Side-chain replacements in a minibinder against HmoA

The starting design is an 86-residue minibinder that lies across a helical stretch and a neighbouring strand of HmoA, a bacterial heme-degrading monooxygenase. All structures and binding outcomes here are computed predictions, not measurements.

Target sequence: MSVMVIIKRVFRMDHTDDLIPLLKELRKRSEKQPGFISRVTYSKLNDPGECIVINEWETADDWINWMSRAEAKELQWKIDSLIGEKTTFEIYRPEDF

Starting design: QSYYFNGAMELLYSTSGKLDEPQYPAIEKAIGEEGQEKLRELAKLFVNDPEALKEFRPLLKELKNAKTEEEAVAVLNKMFEKFDKQ

Backbone model:
């Protein structure tokens, strides 16, 4: 069963020069992982330092496997340290309501 | 339901350390490869089984409130013992 992960980051705009390469590396590596489906990023319309990433995986296990890799943890830790706030994750499954 | 799925993220995020703290490498080193594997399996359990997540919630709260790497590792070992008895 596929899952959708909503990833939220809040950062200051003067961090973007150092932040963007880390985000691009994280995306680049995640795209190669087993079970990756898609990833798209949106900025909050009136607050561009608030972004969400909509990230789909074939299974929750595939996403956990990715997030548990040392390279993912290291990049994620560097990003959170740079922006001064923890990234938040919300995971959802398909529903048939 | 989304509250219970976030339990896996609380587990993974706690083992990744806190902002600007050196606990992340020390916690992973202290629990070793076997402990890291158990962490991954616990995270999978929590994402896939809401009832199991409910049973671990008191320990997840202890983990979130841990102030030192020693405290975090102690809580993780309690979680591992509980997992092994499941």
């Amino acid at each position: 069963m596929s899952v959708m992960v909503i990833i939220k980051r809040v950062f200051r705009m003067d961090h973007t020069d150092d932040l963007i390469p880390l985000l691009k590396e994280l995306r680049k590596r995640s795209e190669k992982q087993p079970g990756f489906i898609s990833r798209v990023t949106y900025s909050k319309l009136n607050d561009p330092g608030e972004c969400i990433v909509i990230n789909e995986w074939e299974t929750a296990d595939d996403w956990i496997n990715w997030m548990s890799r040392a390279e993912a943890k290291e990049l994620q830790w560097k990003i959170d340290s740079l922006i001064g706030e923890k990234t938040t994750f919300e995971i959802y499954r398909p529903e048939d309501f | 339901q989304s509250y219970y799925f976030n339990g896996a993220m609380e587990l993974l995020y706690s083992t990744s350390g806190k902002l600007d703290e050196p606990q992340y490498p020390a916690i992973e080193k202290a629990i070793g490869e076997e402990g890291q594997e158990k962490l991954r399996e616990l995270a999978k359990l929590f994402v896939n089984d809401p009832e199991a997540l409910k049973e671990f919630r008191p320990l997840l709260k202890e983990l979130k409130n841990a102030k030192t790497e020693e405290e975090a590792v102690a809580v993780l070992n309690k979680m591992f013992e509980k997992f092994d008895k499941q």

The binder's third helix runs along the target helix, with A43, K44 and V47 gathered around target I64, and K44 and N48 hydrogen bonding to target N65 and D61 respectively. On the first helix, M9 rests against target W63 and F89. On the second, E28 forms a salt bridge with target K73. Each variant is made from the incumbent, the best design so far, and compared with it.

The first variant combines R40M and K44G in the third helix, where R40 leans on target S68 and K44 contacts target D61, I64 and N65. Relative to the incumbent, predicted binding deteriorates sharply. The variant has no reliable placement on the target. Glycine removes the lysine side chain and may also weaken the helix, though its effect cannot be separated from that of R40M.

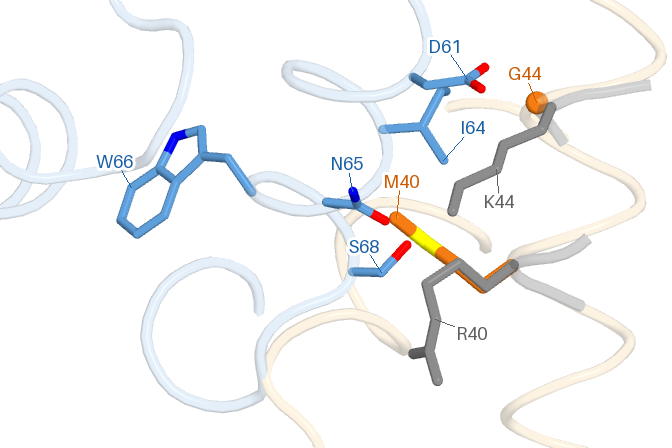
R40M and K44G, overlaid on the incumbent's pose near target D61, I64, N65 and S68, with old side chains gray, new ones orange and target residues blue. Here and below, any dashes link polar atoms that lie close in one sampled model; the text counts only contacts that most of the models share.

E28Y replaces the second-helix glutamate paired with target K73, and K44H replaces the lysine bonded to target N65. With both, the complex is expected to form far less readily. No dependable binding geometry emerges. Tyrosine cannot supply the salt bridge and histidine lacks lysine's reach, so either could be responsible.

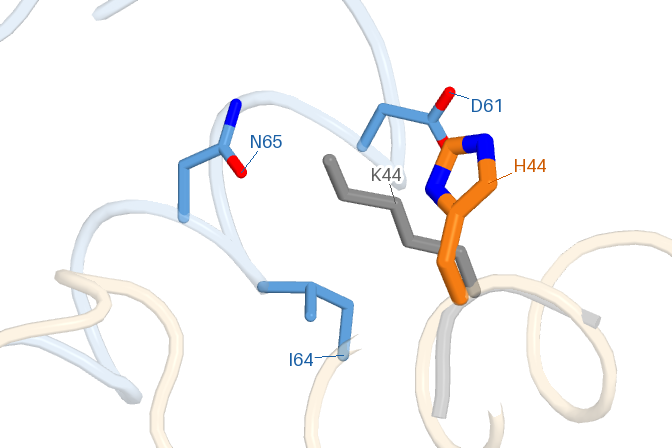
K44H, overlaid on the incumbent's pose beside target D61, I64 and N65.

S16I alters a loop serine that grazes target K73, while N48Y alters the third-helix asparagine bonded to target D61. The pair leaves the binder's modelled hold much looser than the incumbent's. Its position becomes uncertain. A bulky ring may fit poorly where a small amide meets D61, but S16I could also contribute.

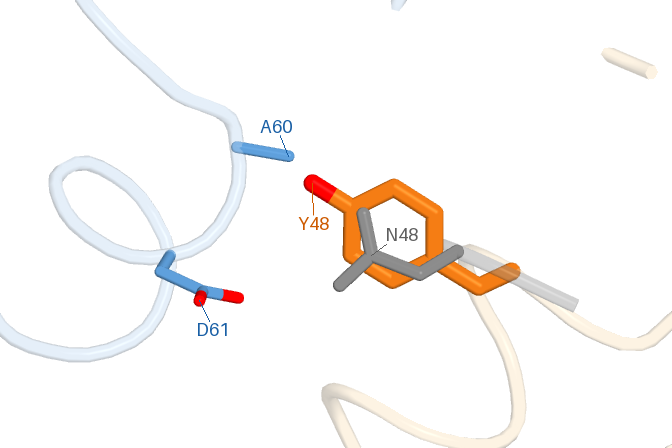
N48Y with target A60 and D61.

Q1D changes the binder's first residue, which brushes target R93, and Y13W changes a first-helix tyrosine with no consistent target partner. This variant behaves in prediction as a compromised binder. D1 makes no lasting contact, and W13 settles against target M67 and Q76 while binder L19 loses target K86. The larger ring may gain its contacts at a cost elsewhere in the interface.

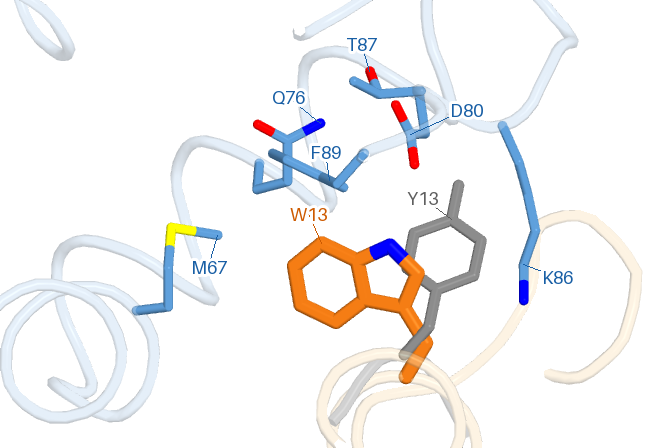
Y13W among target M67, Q76, D80, K86 and F89.

In the first helix A8 lightly touches target I64, and in the following loop D20 lightly touches target S81. For the variant with A8W and D20L, computed affinity falls steeply. The binder cannot be placed with confidence. Tryptophan may be too large for the space beside I64, although the lost charge at position 20 could matter too.

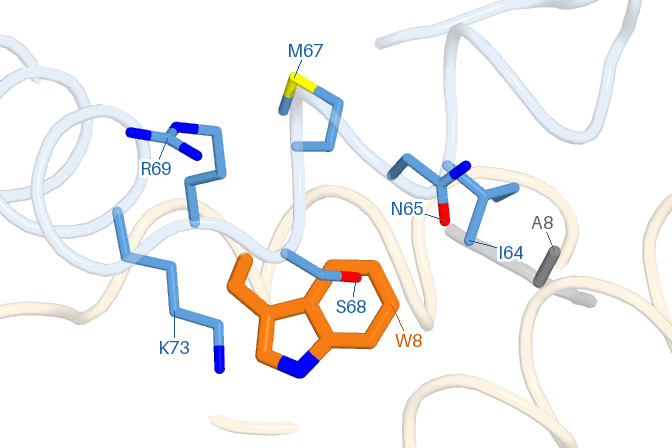
A8W, overlaid on the incumbent's pose near target I64, M67 and S68.

F5Y adds a hydroxyl to a loop phenylalanine that rests on target I91. Predicted binding persists essentially unchanged, and the incumbent stays. Y5 only skims target K86, T87 and F89, which suggests that this design depends little on exactly where the ring lies.

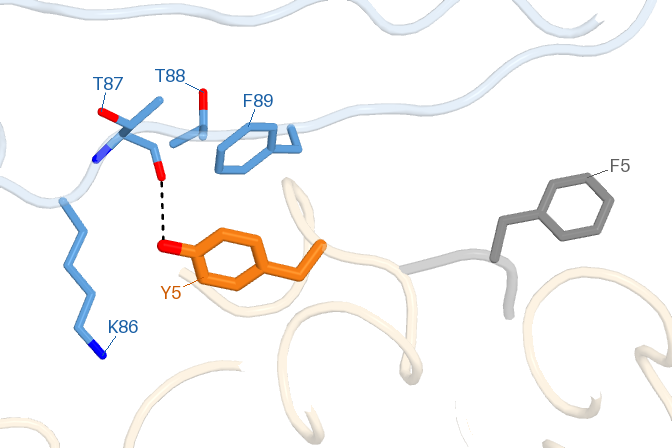
F5Y near target K86, T87 and F89, with the earlier binder overlaid on the variant's pose.

N6K replaces a loop asparagine at the fringe of target F89 and E90, and Y24Q replaces a second-helix tyrosine lying against target K73. If the binder takes both, the complex is predicted to form less readily. The new contacts cannot be assigned reliably. Loss of the ring's packing surface is one plausible cause, and the added positive charge is another.

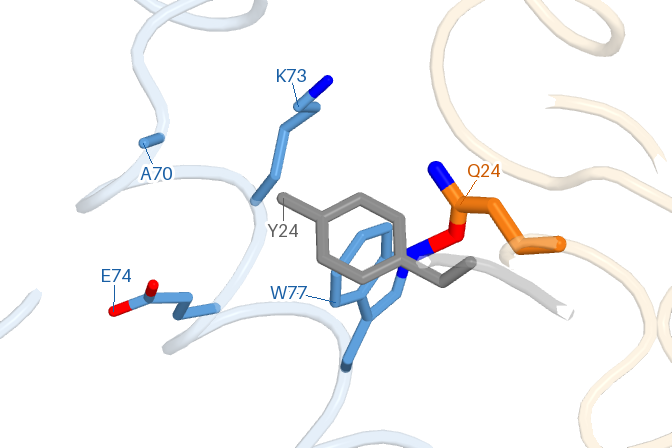
Y24Q with target A70, K73, E74 and W77.

A8M and M9L change neighbours in the first helix, the alanine just reaching target I64 and the methionine nestled against target W63 and F89. Together they leave the computed hold far looser. No convincing complex results. Position 8 may again lack room, or branched leucine may fail to reach the aromatic surface that flexible methionine covers.

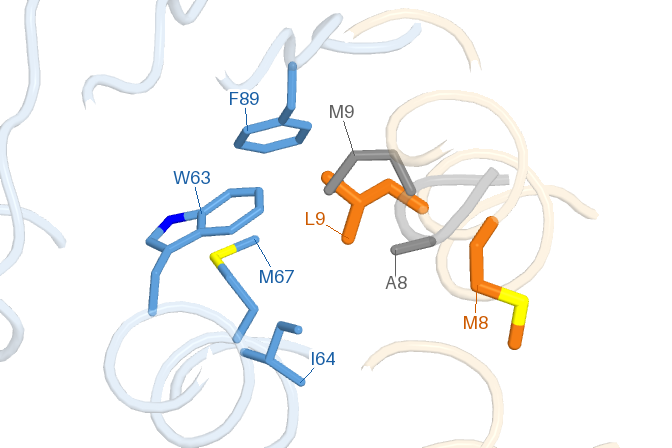
A8M and M9L with target W63, I64, M67 and F89.

K44N changes only the lysine that lies across target D61 and I64 and bonds to target N65. The variant is modelled as a severely compromised binder, with no well-defined position. Asparagine can form hydrogen bonds, but it is uncharged and probably too short to span the same residues.

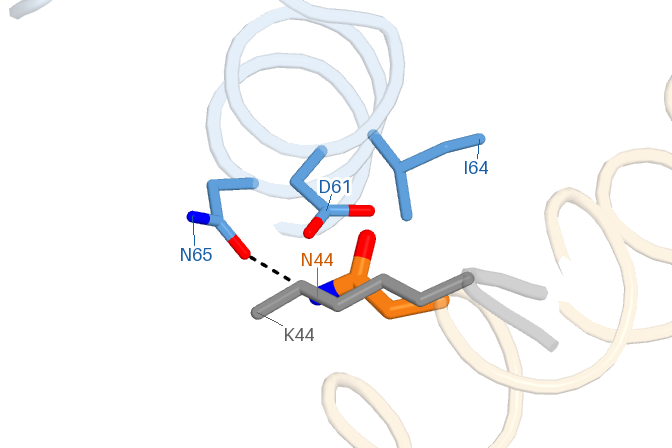
K44N with target D61, I64 and N65.

K44E reverses the charge of the same lysine, next to target D61. Predicted affinity falls far below the incumbent's. The bound arrangement is unresolved, but a carboxylate here would probably repel the target aspartate.

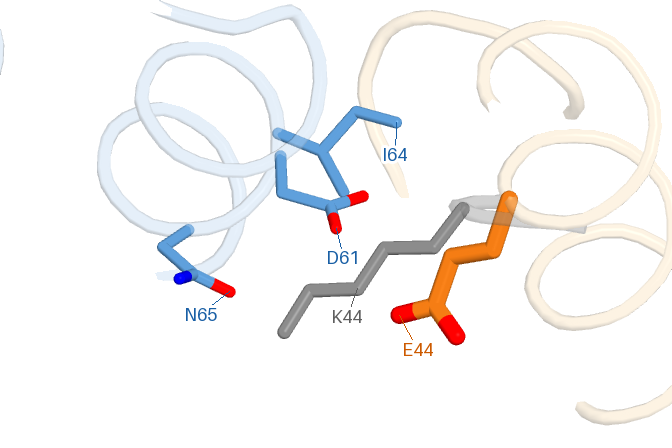
K44E beside target D61, I64 and N65.

K44M exchanges that lysine, with its packing on target I64 and its bond to target N65, for a long nonpolar chain. Computed binding deteriorates greatly, and the placement is again unreliable. Methionine approximates lysine's hydrocarbon stem, so the single replacements together suggest that position 44 needs the charged amine as well as length.

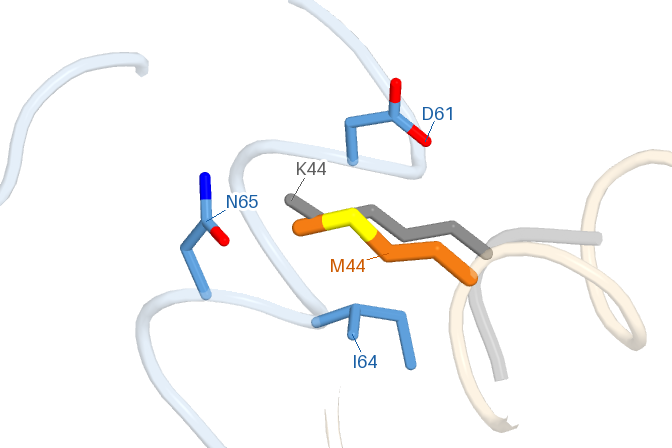
K44M near target D61, I64 and N65.

L39Q puts an amide in place of a third-helix leucine that has no regular contact with the target. With this replacement the complex is expected to form more readily, and the variant succeeds the starting design as incumbent. Q39 itself only brushes target K73. Elsewhere, binder M9 gains packing on target M67, binder Y13 bonds to the M67 backbone, and binder T15 bonds to target K86. A polar neighbour may suit K73 better and let the whole binder seat more closely.

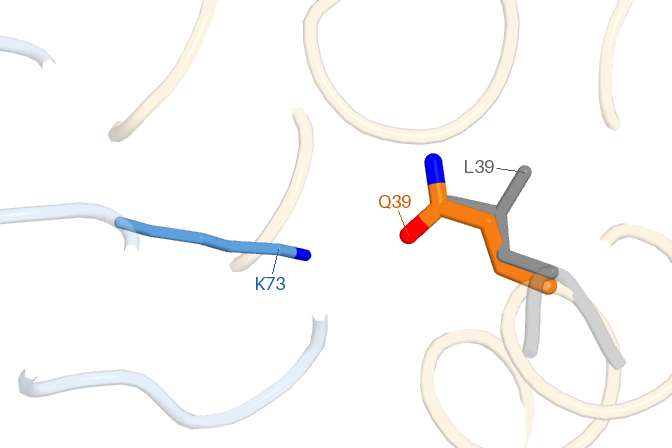
L39Q with target K73.

L12I and Y13W alter the first helix. Both old residues touch target M67, and Y13 also bonds to its backbone and lies against target K73 and Q76. The pair leaves the predicted hold looser than the incumbent's. I12 touches target I64 and M67, and W13 touches target K73, Q76 and W77, but the backbone bond is gone. Tyrosine's hydroxyl may be worth more than a larger ring, although L12I is not tested separately.

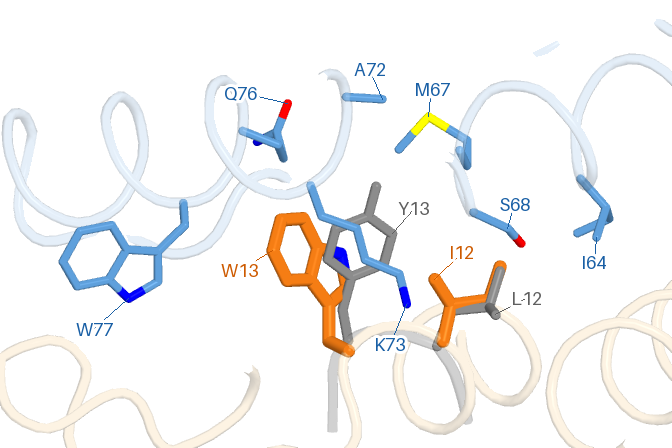
L12I and Y13W among target I64, M67, K73, Q76 and W77.

F5Y now comes with S14F. In the incumbent these loop residues make only glancing contact, F5 with target I91 and S14 with target W77. The variant behaves as an improved binder in prediction and becomes the incumbent. Y5 lies against I91, F14 finds no stable partner, and binder L19 loses target G84 and K86. These contacts do not clearly explain the gain. F5Y alone is neutral in the starting design, so the benefit may come from S14F, from the pairing, or from the presence of Q39.

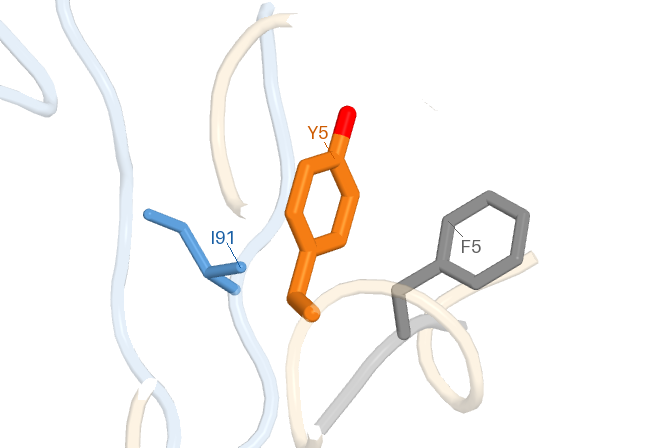
F5Y with target I91.

Y13F removes the hydroxyl from the tyrosine bonded to the target M67 backbone, and N48H replaces the asparagine bonded to target D61. For this variant, modelled affinity falls. H48 still bonds to D61 and also packs against it. F13 keeps its packing on target M67, K73 and Q76 but loses the backbone bond, while the binder shifts and its L12 parts from target I64. This again points to the hydroxyl, without excluding an effect of histidine.

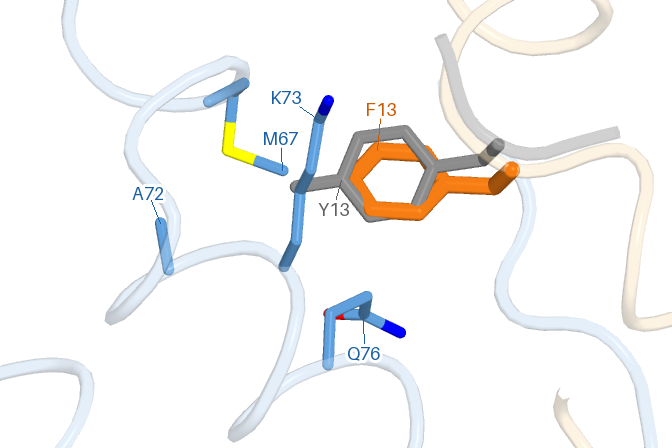
Y13F with target M67, A72, K73 and Q76.

A43I enlarges the third-helix alanine that sits directly against target I64. Relative to the incumbent, predicted binding deteriorates severely. No trustworthy arrangement remains, probably because the helices approach too closely here to admit isoleucine.

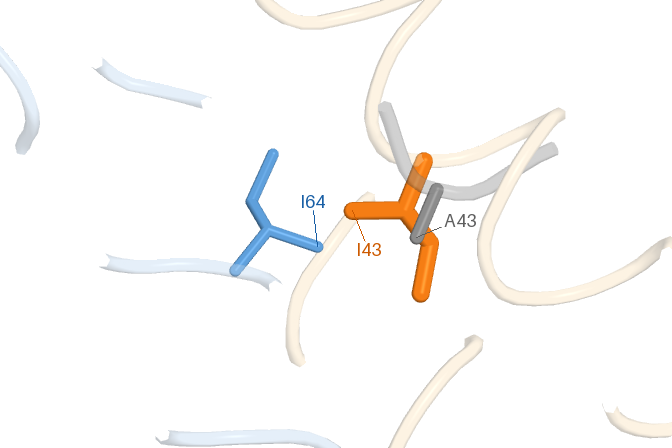
A43I with target I64.

A43T puts a smaller branched residue in place of the same alanine facing target I64. The complex is predicted to form much less readily. T43 still touches I64, but binder L12 loses that residue and binder V47 loses target A60. Even modest extra bulk appears to wedge the surfaces apart, and both threonine and isoleucine suit a helix less well than alanine.

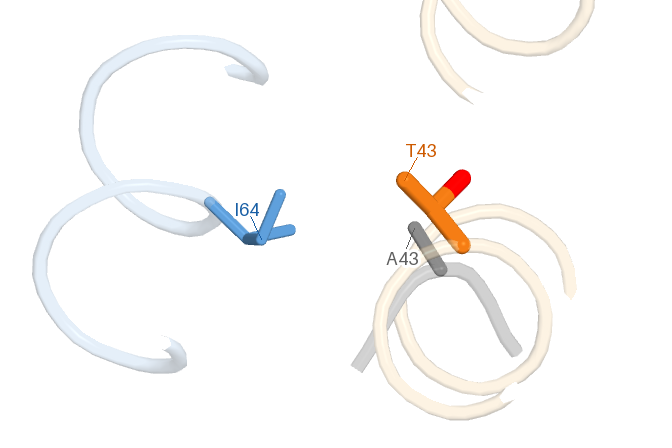
A43T beside target I64.

S16G changes a loop serine that now has no persistent target contact, and Y24F removes the hydroxyl from the ring lying against target K73 and W77. The pair leaves the computed hold tighter, and both replacements are kept. G16 stays clear of the target and F24 rests on W77. Binder Y13 gains a bond to the target K73 backbone, binder E21 gains a salt bridge with target K86, and binder E28 moves its packing from K73 to W77 while still pairing with the charge of K73. A more flexible loop, a less polar ring, or both may allow this closer fit.

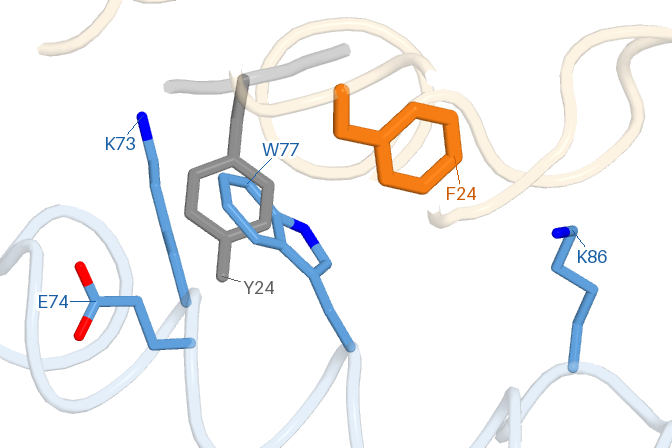
Y24F with target K73, E74, W77 and K86.

The best design overall carries F5Y, S14F, S16G, Y24F and L39Q. It is predicted to bind far better than the starting design, and its interface is modelled with confidence.

Final design: QSYYYNGAMELLYFTGGKLDEPQFPAIEKAIGEEGQEKQRELAKLFVNDPEALKEFRPLLKELKNAKTEEEAVAVLNKMFEKFDKQ

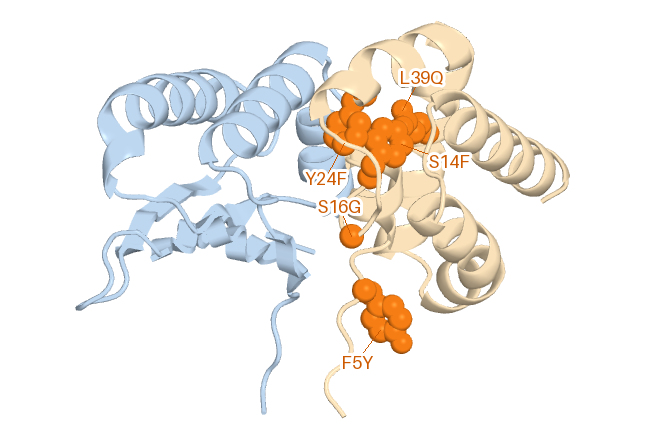
The whole final complex, with the target pale blue, the binder pale orange and side chains that differ from the start as orange spheres.

The predictions favor a binder that fits closely around target I64 and bonds to the polar residues beside it. On the binder's third helix, that means a small alanine at 43, a long, positively charged lysine at 44, a nonpolar valine at 47, and a compact hydrogen-bonding residue such as asparagine at 48. Glutamine is favored over leucine at 39, where it bonds to target K73 in the final design. The evidence is firmest at 39, 43 and 44, which are each tested alone.

Paired replacements give more tentative support to methionine at binder position 9, against target W63, M67 and F89, and to tyrosine at 13, which combines ring packing with bonds to the target backbone. They also favor an aromatic ring at 24 against target W77, with phenylalanine doing best alongside glycine at 16. In the final model, binder glutamates at 21 and 28 pair with target K86 and K73, although E21 also sits near the like charge of target D80. The predictions weigh most clearly against larger, branched residues at 43 and against giving up the lysine at 44, and less certainly against bulk at 8, any exchange of the tyrosine at 13, and loss of the ring at 24.